Tuning an antibody Fv against an archaeal DUF59 domain-containing protein

This site posed a problem of mixed chemistry. Its helices and loops placed tyrosines and aliphatic side chains among acidic and small polar groups, so a binder had to cover greasy surface while accommodating charges and hydrogen bonds.

The target, an archaeal DUF59 domain-containing protein: MATSEQTLQKIKETPYPRPLYAIAIEIKADWKNPSIHAVPYLDVLAVLPSIDSQYGLDSGSTIVVYFLSNALTWRGETARRIKEELNKMLKEVGEIDRVSTSVY

The starting Fv: VH: QVQLQQPGAELVKPGASVKLSCKASGYTFTNSDIHWVKQRPGRGLEWIGRILALNSKGAYNEKFKSKATLTVDKPSSTAYMALSSLTSADSAVYYCARVLLYDPQTIDYWGQGTTLTVSS VL: QAVVTQESALTTSPGETVTLTCRSSTGAVTESNYANWVQEKPDHLFTGLIGGTTDRLPGVPARFSGSLIGDKAALTITGGQTEDEAIYFCALWYILYWVFGGGTKLTVL

Here is the predicted structure of the unmutated complex.
């Protein structure tokens, strides 16, 4: 399902902290061919309201870690901004300073 | 040279608790999950849960949610599984296994297992 | 909760090709289940063979291959050897949790 330009603009204008499902919409709009390893975590982000939420047995923070760890090939200005936004969320919940997105 | 080292055996009494260890070496521990698997004779393998070393958070099979608690000690690169309120049904071999974060659906290395015997 | 089913036992001979299967109670096995295959040899020696349905792990002999066949995941041993006598487990991923099959005892005579 394609997301309208108006919907994307509303998402981009949403103040931090944005719901994870809104962030996932922007990710899907920008990352046209996501890594097969990242797809399941992106799909889980798309149904979570926050980093503190639960998906079945996992916290939202764990899902964010898995997504970031498998988003190394997602590049560009939008990717950098969203990765920074997600890492900020991880730091604020006191679990992790940063998930590395560097290869090796 | 990747190794997951587990004690060979544990003998405990019914009603007690036990804490099983899994010491990782040969790689960066926080780049991985540690999974725990139960094997009883003739019953195959049961996935108990996993713990993400980086954030110290576990996720559990619902069957084991009230039985098992997963923790990690990052400085010693060691994962732990605590089992509570032990009964004879908990007698089994328990394995730890590694999944790397950047290959998150591949179980690539296994420990040798700890044989837990719960006996009165 | 999902149930993963494997043949309980299979017999083959050296040089023969044998295929083990892995079925999900929830429907067809797809690439989204990321089938893993693990070999158990005596004294609880577990060795990973296949991950991601088809990806052979480092050091695993080329005679082991993974695939999807119809609605099932499959492990094919092409030109089996006597040392391949073992128990083989499959594991299927169901969005953040794993279910193992009951294991197939492969006898090589």
């Amino acid at each position: 399902m394609a997301t309208s330009e108006q919907t994307l603009q509303k998402i981009k204008e949403t103040p931090y902290p944005r719901p994870l499902y809104a962030i996932a919409i922007e990710i899907k709009a920008d990352w046209k061919n996501p890594s097969i390893h990242a797809v399941p975590y992106l799909d889980v982000l798309a149904v979570l309201p926050s980093i503190d939420s639960q998906y079945g047995l996992d916290s939202g923070s764990t899902i964010v870690v898995y997504f970031l760890s498998n988003a190394l090939t997602w590049r560009g200005e939008t990717a950098r901004r969203i990765k920074e936004e997600l890492n900020k969320m991880l730091k604020e919940v006191g679990e992790i300073d940063r998930v590395s997105t560097s290869v090796y | 040279q990747v190794q997951l080292q587990q004690p060979g055996a544990e003998l405990v009494k019914p009603g007690a608790s036990v804490k099983l260890s899994c010491k990782a070496s040969g790689y960066t521990f926080t780049n991985s999950d540690i999974h725990w698997v139960k094997q009883r004779p003739g019953r195959g393998l049961e996935w108990i849960g996993r713990i993400l070393a980086l954030n110290s958070k576990g996720a559990y099979n619902e069957k084991f949610k009230s039985k098992a608690t997963l923790t990690v000690d990052k400085p010693s690169s060691t994962a732990y599984m605590a089992l509570s309120s032990l009964t004879s049904a908990d007698s089994a071999v328990y394995y730890c296994a590694r999944v790397l974060l950047y290959d998150p659906q591949t179980i690539d290395y296994w420990g040798q297992g700890t044989t837990l015997t719960v006996s009165s | 909760q999902a149930v993963v089913t494997q043949e309980s036992a299979l017999t083959t001979s050296p040089g023969e090709t044998v295929t083990l299967t892995c079925r999900s109670s929830t429907g067809a096995v797809t690439e989204s289940n990321y089938a893993n295959w693990v070999q158990e040899k005596p004294d609880h020696l577990f060795t990973g063979l296949i991950g991601g349905t088809t990806d052979r792990l480092p050091g695993v002999p080329a005679r082991f291959s993974g695939s999807l066949i119809g609605d099932k995941a499959a492990l094919t041993i092409t030109g089996g050897q006597t040392e391949d006598e073992a128990i083989y487990f499959c594991a299927l991923w169901y969005i953040l949790y794993w279910v193992f099959g009951g294991g197939t005892k492969l006898t090589v005579l």

All structures and outcomes here were computed predictions, untested by experiment. Numbering runs sequentially along each chain rather than following an antibody scheme. Each variant was built on, and compared with, the best design so far, called the working design.

Variant 1 changed heavy-chain leucine 54 to proline and alanine 59 to methionine. Leu54 had rested against target Val65 and Ile96, and Ala59 against target Leu57. With these edits, predicted binding went down sharply. No reliable binding geometry emerged. Proline may have distorted CDR-H2, or methionine may have crowded a spot sized for a methyl group.

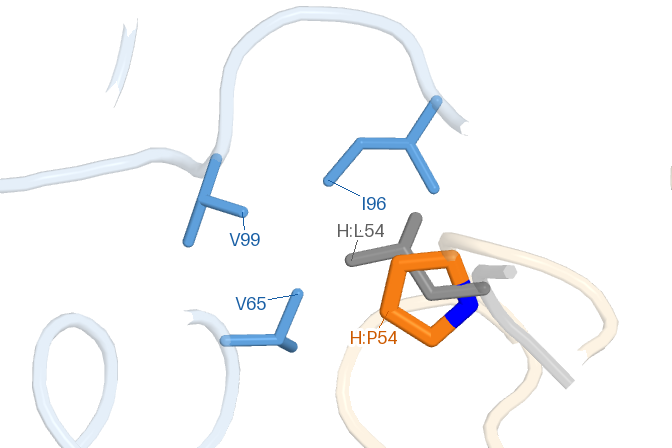
Heavy-chain leucine 54 to proline near target Val65, Ile96 and Val99, with the old side chain gray, the new one orange and target residues blue. These views use one predicted model apiece and draw its polar contacts as dashes; a bond that most other predictions lack is treated as absent in the text.

Variant 2 changed heavy-chain asparagine 55 to methionine and lysine 57 to serine, plus light-chain tyrosine 34 to aspartate. On the target, Asn55 had hydrogen-bonded to Thr62, Lys57 had engaged Ser61 and Glu95, and Tyr34 had bonded to the Ile36 backbone and touched Pro40. Against the working design, this variant was predicted to bind far more weakly. Its placement was uncertain, perhaps because serine could not replace the salt bridge to Glu95, nor aspartate the aromatic ring.

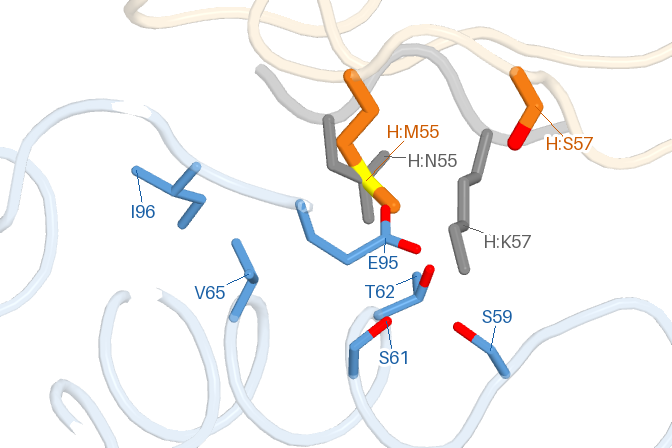
Heavy-chain asparagine 55 to methionine and lysine 57 to serine near target Ser61, Thr62, Glu95 and Ile96.

Variant 3 changed heavy-chain leucine 52 to tyrosine and lysine 57 to arginine, plus light-chain tryptophan 93 to methionine. Leu52 had covered target Thr62 and Val65, Lys57 had paired with target Glu95, and Trp93 had lain against target Pro40 and Tyr41. Following these edits, the target was expected to be bound much worse. No dependable complex formed in the model. Arginine kept the charge, so altered shape at any of the three positions was a plausible cause.

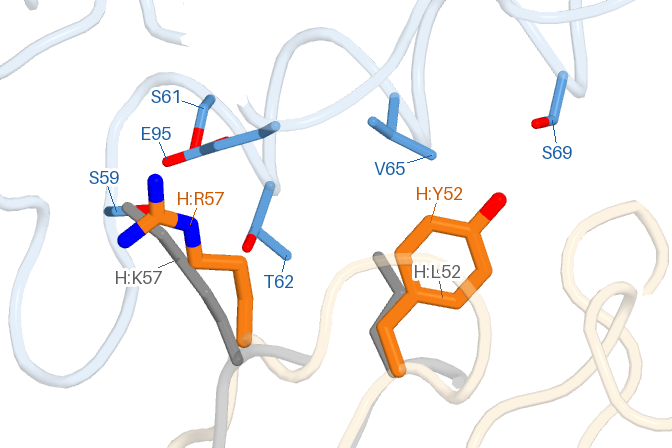
Heavy-chain lysine 57 to arginine and leucine 52 to tyrosine, overlaid on the earlier design's pose, near target Thr62, Val65 and Glu95.

Variant 4 changed heavy-chain asparagine 55 to threonine and aspartate 103 to glycine. Asn55 had contacted target Thr62 and Ile96, while Asp103 in CDR-H3 had only grazed target His37 and Asn70. The predicted outcome was a more stable complex, and this became the working design. Thr55 leaned on target Glu95, the Gly103 backbone hydrogen-bonded to Asn70, and light-chain Tyr34 gained a bond to His37. Hydrogen bonds to target Tyr66 and Ser61 from heavy-chain Arg50 and Lys57 disappeared. Glycine may have let the loop settle closer, though neither edit was tested alone.

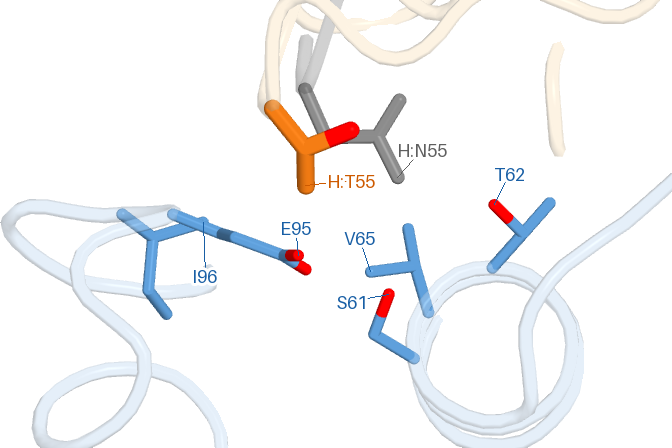
Heavy-chain asparagine 55 to threonine near target Thr62, Glu95 and Ile96.

Variant 5 changed heavy-chain aspartate 33 to tyrosine, arginine 50 to lysine and threonine 55 to lysine, plus light-chain tyrosine 97 to valine. The old residues had met target Tyr66, Asp58, Glu95 and Leu57, respectively. Computed binding went down. Tyr33 touched Tyr66 without the former hydrogen bond, Lys50 kept the salt bridge to Asp58, and Val97 still reached Leu57. Lys55 bonded to target Thr62 and paired with Glu95, but heavy-chain Lys57 lost its own bridge there, suggesting that the two lysines competed for one carboxylate.

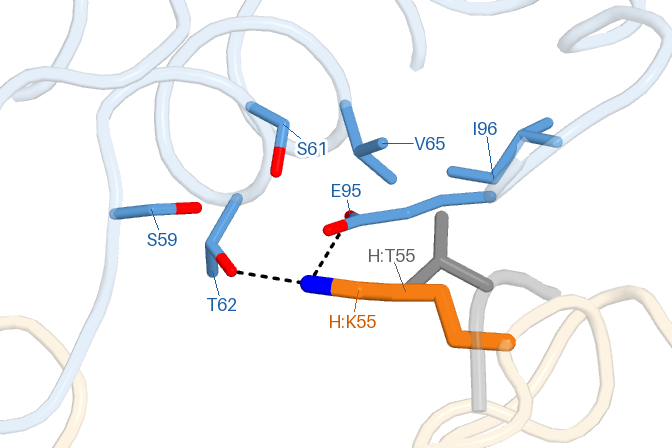
Heavy-chain threonine 55 to lysine near target Thr62, Glu95 and Ile96.

Variant 6 changed heavy-chain arginine 50 to leucine and lysine 57 to asparagine. These had formed salt bridges with target Asp58 and Glu95, respectively. Compared with the working design, the variant was predicted to bind far more weakly. It could not be placed with confidence, probably because both target acids had lost their positive partners.

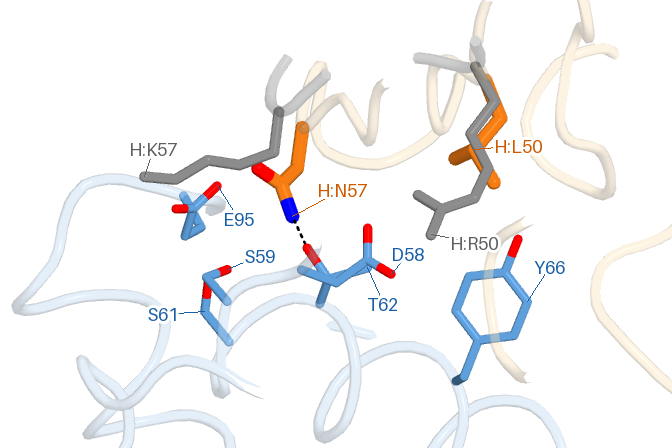
Heavy-chain lysine 57 to asparagine and arginine 50 to leucine near target Asp58 and Glu95.

Variant 7 changed heavy-chain aspartate 33 to serine, leucine 52 to lysine and proline 104 to phenylalanine. Asp33 had hydrogen-bonded to target Tyr66, Leu52 had touched target Val65, and Pro104 had sat against target His37. Afterward, the target was expected to be held much less well. The geometry was unresolved. A charge beside Val65 may have been costly, as may replacing a compact, rigid proline with a bulky aromatic.

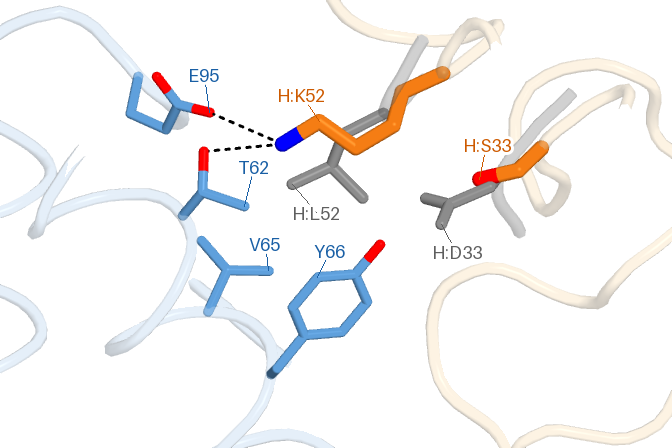
Heavy-chain leucine 52 to lysine and aspartate 33 to serine near target Val65 and Tyr66.

Variant 8 changed heavy-chain leucine 52 to arginine and light-chain tyrosine 97 to phenylalanine. These had made nonpolar contacts with target Val65 and Leu57, respectively. The edits strongly destabilized the modelled complex, leaving no trustworthy contacts. Phenylalanine removed only a hydroxyl, so a long, charged arginine against a hydrophobic patch was the likelier cause.

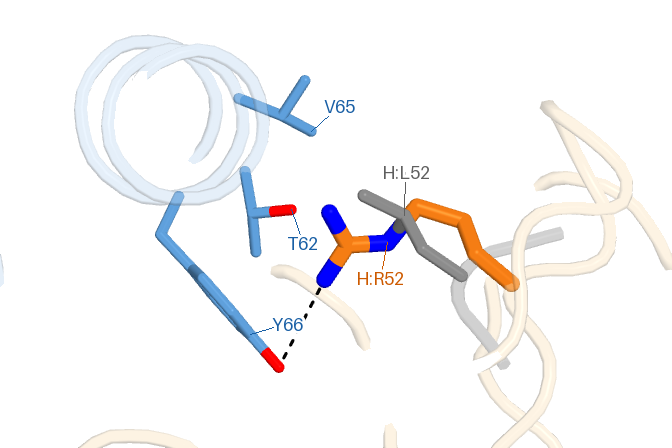
Heavy-chain leucine 52 to arginine near target Thr62, Val65 and Tyr66.

Variant 9 changed heavy-chain leucine 52 to alanine and glycine 103 to valine. Leu52 had covered target Val65, and the Gly103 backbone had bonded to target Asn70. Predicted binding fell steeply, with no convincing arrangement of the partners. Alanine may have left a gap, while branched valine may have resisted the backbone shape that glycine allowed.

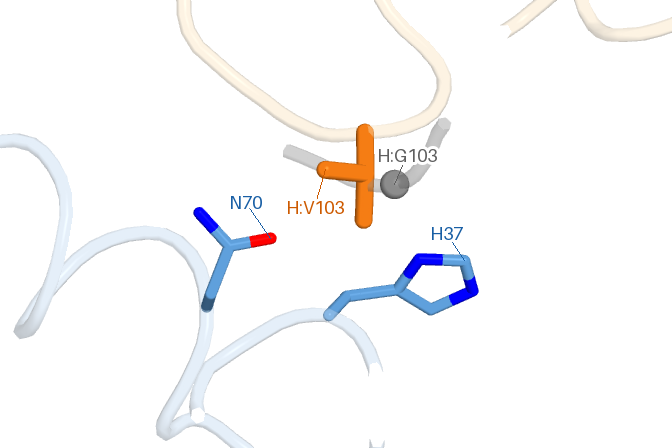
Heavy-chain glycine 103 to valine near target His37 and Asn70.

Variant 10 changed heavy-chain arginine 50 to tyrosine and leucine 52 to phenylalanine, plus light-chain isoleucine 95 to glutamate. Arg50 had paired with target Asp58, Leu52 had touched target Val65, and Ile95 had brushed target Pro40 and Tyr41. Next to the working design, this variant was computed to bind far more weakly. Its orientation was unreliable. Tyrosine could not supply the salt bridge, and two new rings may have crowded the target helix.

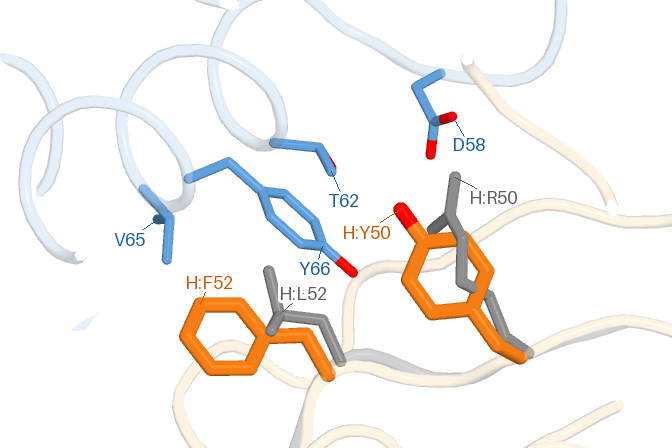
Heavy-chain leucine 52 to phenylalanine and arginine 50 to tyrosine, overlaid on the earlier design's pose, near target Asp58, Val65 and Tyr66.

Variant 11 changed heavy-chain arginine 50 to glutamine and light-chain leucine 96 to aspartate. Both had contacted target Asp58, and Leu96 had also rested on target Tyr66. Following these edits, the target was predicted to be bound much worse. No credible complex emerged, plausibly because Asp58 lost a positive partner and gained a negative neighbor.

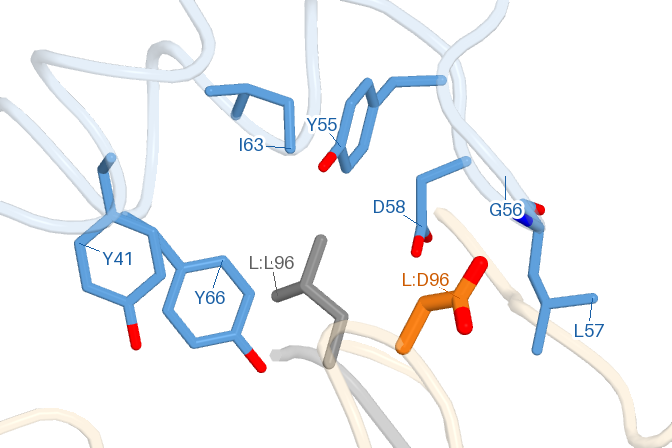
Light-chain leucine 96 to aspartate, overlaid on the earlier design's pose, near target Tyr41, Asp58 and Tyr66.

Variant 12 changed heavy-chain leucine 54 to isoleucine, tyrosine 102 to glutamate and glutamine 105 to proline. Leu54 had touched target Ile96, Tyr102 had skimmed target Ser69 and Asn70, and Gln105 had skimmed target Tyr41 and Tyr66. Together the edits stabilized the predicted complex and were carried forward. Ile54 reached both Val65 and Ile96 on the target, Glu102 lay against target Leu72, and Pro105 stayed marginal. Better nonpolar fit or a stiffer CDR-H3 could have contributed.

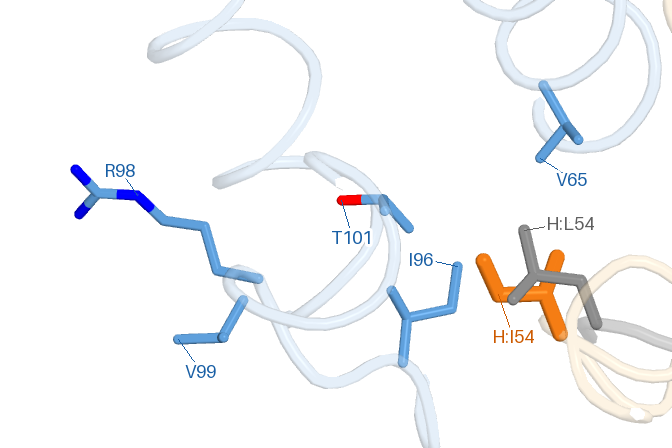
Heavy-chain leucine 54 to isoleucine near target Val65, Ile96 and Val99.

Variant 13 changed heavy-chain aspartate 33 to alanine and light-chain tyrosine 94 to phenylalanine. Asp33 had hydrogen-bonded to and rested against target Tyr66, whereas Tyr94 had no lasting target contact. Predicted binding went up, making this the working design. Ala33 hardly reached Tyr66 and Phe94 stayed off the target. Heavy-chain Leu52 gained contact with Tyr66, although Ile54 lost target Val65. Burying the carboxylate may have cost more than its hydrogen bond repaid.

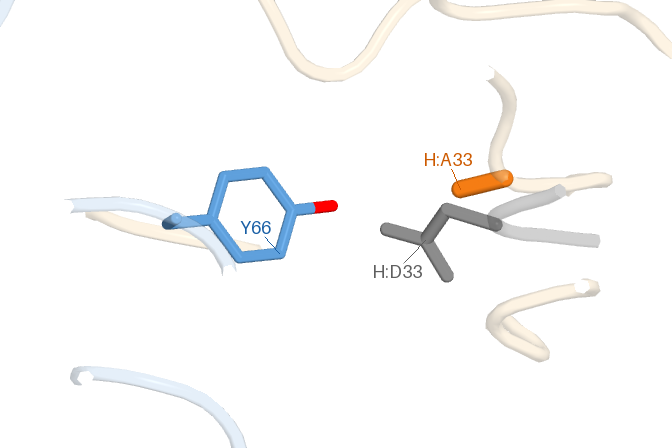
Heavy-chain aspartate 33 to alanine beside target Tyr66.

Variant 14 changed heavy-chain glutamate 102 to proline and light-chain leucine 96 to proline. Glu102 had touched target Ser69 and Leu72, and Leu96 had touched target Tyr41, Asp58 and Tyr66. Against the working design, the variant was predicted to bind more weakly. Pro102 made only glancing contacts, and Pro96 traded Tyr41 for target Thr62. Light-chain Tyr34 also stopped packing against target His37. Shorter reach or constrained backbones may have loosened the fit.

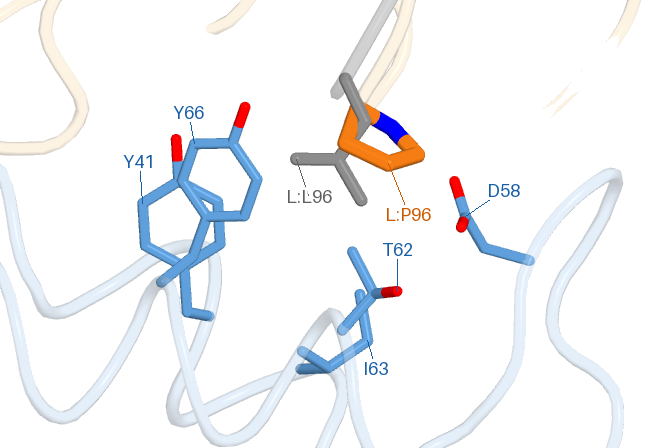
Light-chain leucine 96 to proline near target Tyr41, Asp58, Thr62 and Tyr66.

Variant 15 changed heavy-chain leucine 101 to glycine, plus light-chain leucine 96 to phenylalanine and tyrosine 97 to arginine. Leu101 had covered target Tyr66 and bonded through its backbone to target Asn70. Leu96 had met target Tyr41, Asp58 and Tyr66, and Tyr97 had met target Leu57. The target was then expected to be bound far worse. No firm placement was found, perhaps because three hydrophobic contacts were disturbed at once.

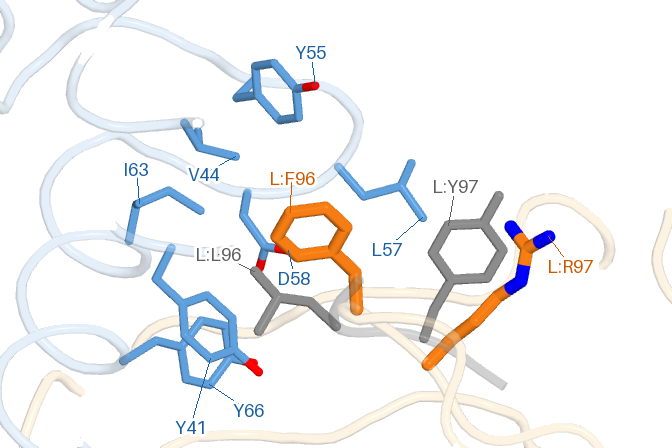
Light-chain leucine 96 to phenylalanine and tyrosine 97 to arginine near target Tyr41, Leu57, Asp58 and Tyr66.

Variant 16 changed heavy-chain arginine 50 to lysine, serine 56 to glycine and isoleucine 107 to leucine, plus light-chain glutamate 31 to threonine. Only Arg50 had steadily contacted the target, pairing with Asp58. The computed outcome was a more stable complex, and the edits were kept. Lys50 preserved the salt bridge and the others remained off the target, so the contacts did not explain the gain. Lys50 had also appeared in variant 5, so its own contribution stayed unclear.

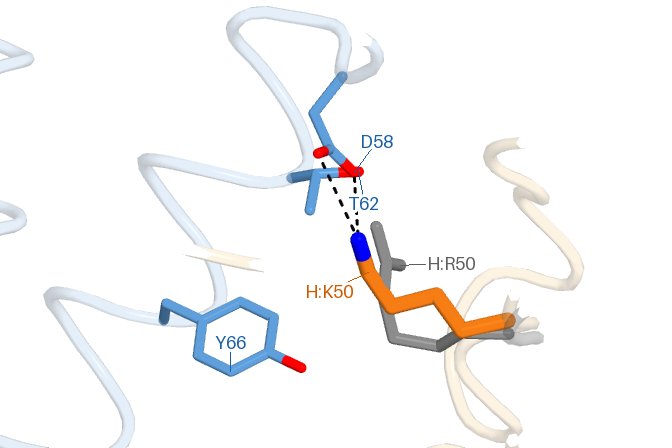
Heavy-chain arginine 50 to lysine near target Asp58, Thr62 and Tyr66.

The best design combined the edits of variants 4, 12, 13 and 16. It had a confidently modelled interface and was predicted to bind far better than the starting Fv.

Its sequence: VH: QVQLQQPGAELVKPGASVKLSCKASGYTFTNSAIHWVKQRPGRGLEWIGKILAITGKGAYNEKFKSKATLTVDKPSSTAYMALSSLTSADSAVYYCARVLLEGPPTLDYWGQGTTLTVSS VL: QAVVTQESALTTSPGETVTLTCRSSTGAVTTSNYANWVQEKPDHLFTGLIGGTTDRLPGVPARFSGSLIGDKAALTITGGQTEDEAIYFCALWFILYWVFGGGTKLTVL

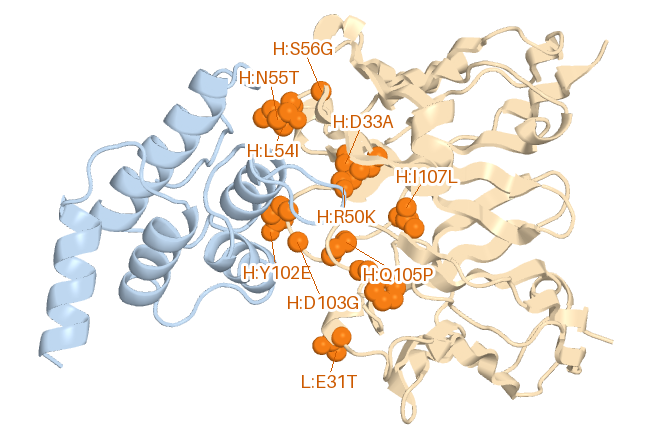
The whole final complex, with the target pale blue, the binder pale orange and side chains that differ from the start as orange spheres.

Although edits always came in groups, the predictions favored a consistent pattern. The target's acids wanted positive partners: lysine or arginine at heavy-chain 50 for Asp58, and lysine at heavy-chain 57 for Glu95. The target surface around Val65, Tyr66 and Ile96 suited medium aliphatic side chains, namely heavy-chain Leu52, Ile54 and Leu101 and light-chain Leu96, with a small alanine at heavy-chain 33. Target Asn70 took backbone hydrogen bonds from heavy-chain Leu101 and Gly103. Light-chain Tyr34 and heavy-chain Pro104 held target His37, while light-chain Tyr97 and heavy-chain Trp47 and Ala59 covered target Leu57.

The predictions disfavored variants that neutralized heavy-chain 50, replaced heavy-chain Lys57 or put a second lysine at heavy-chain 55. Every variant that replaced heavy-chain Leu52 or light-chain Leu96 also fared worse, so charges, rings and shorter side chains looked best avoided at both.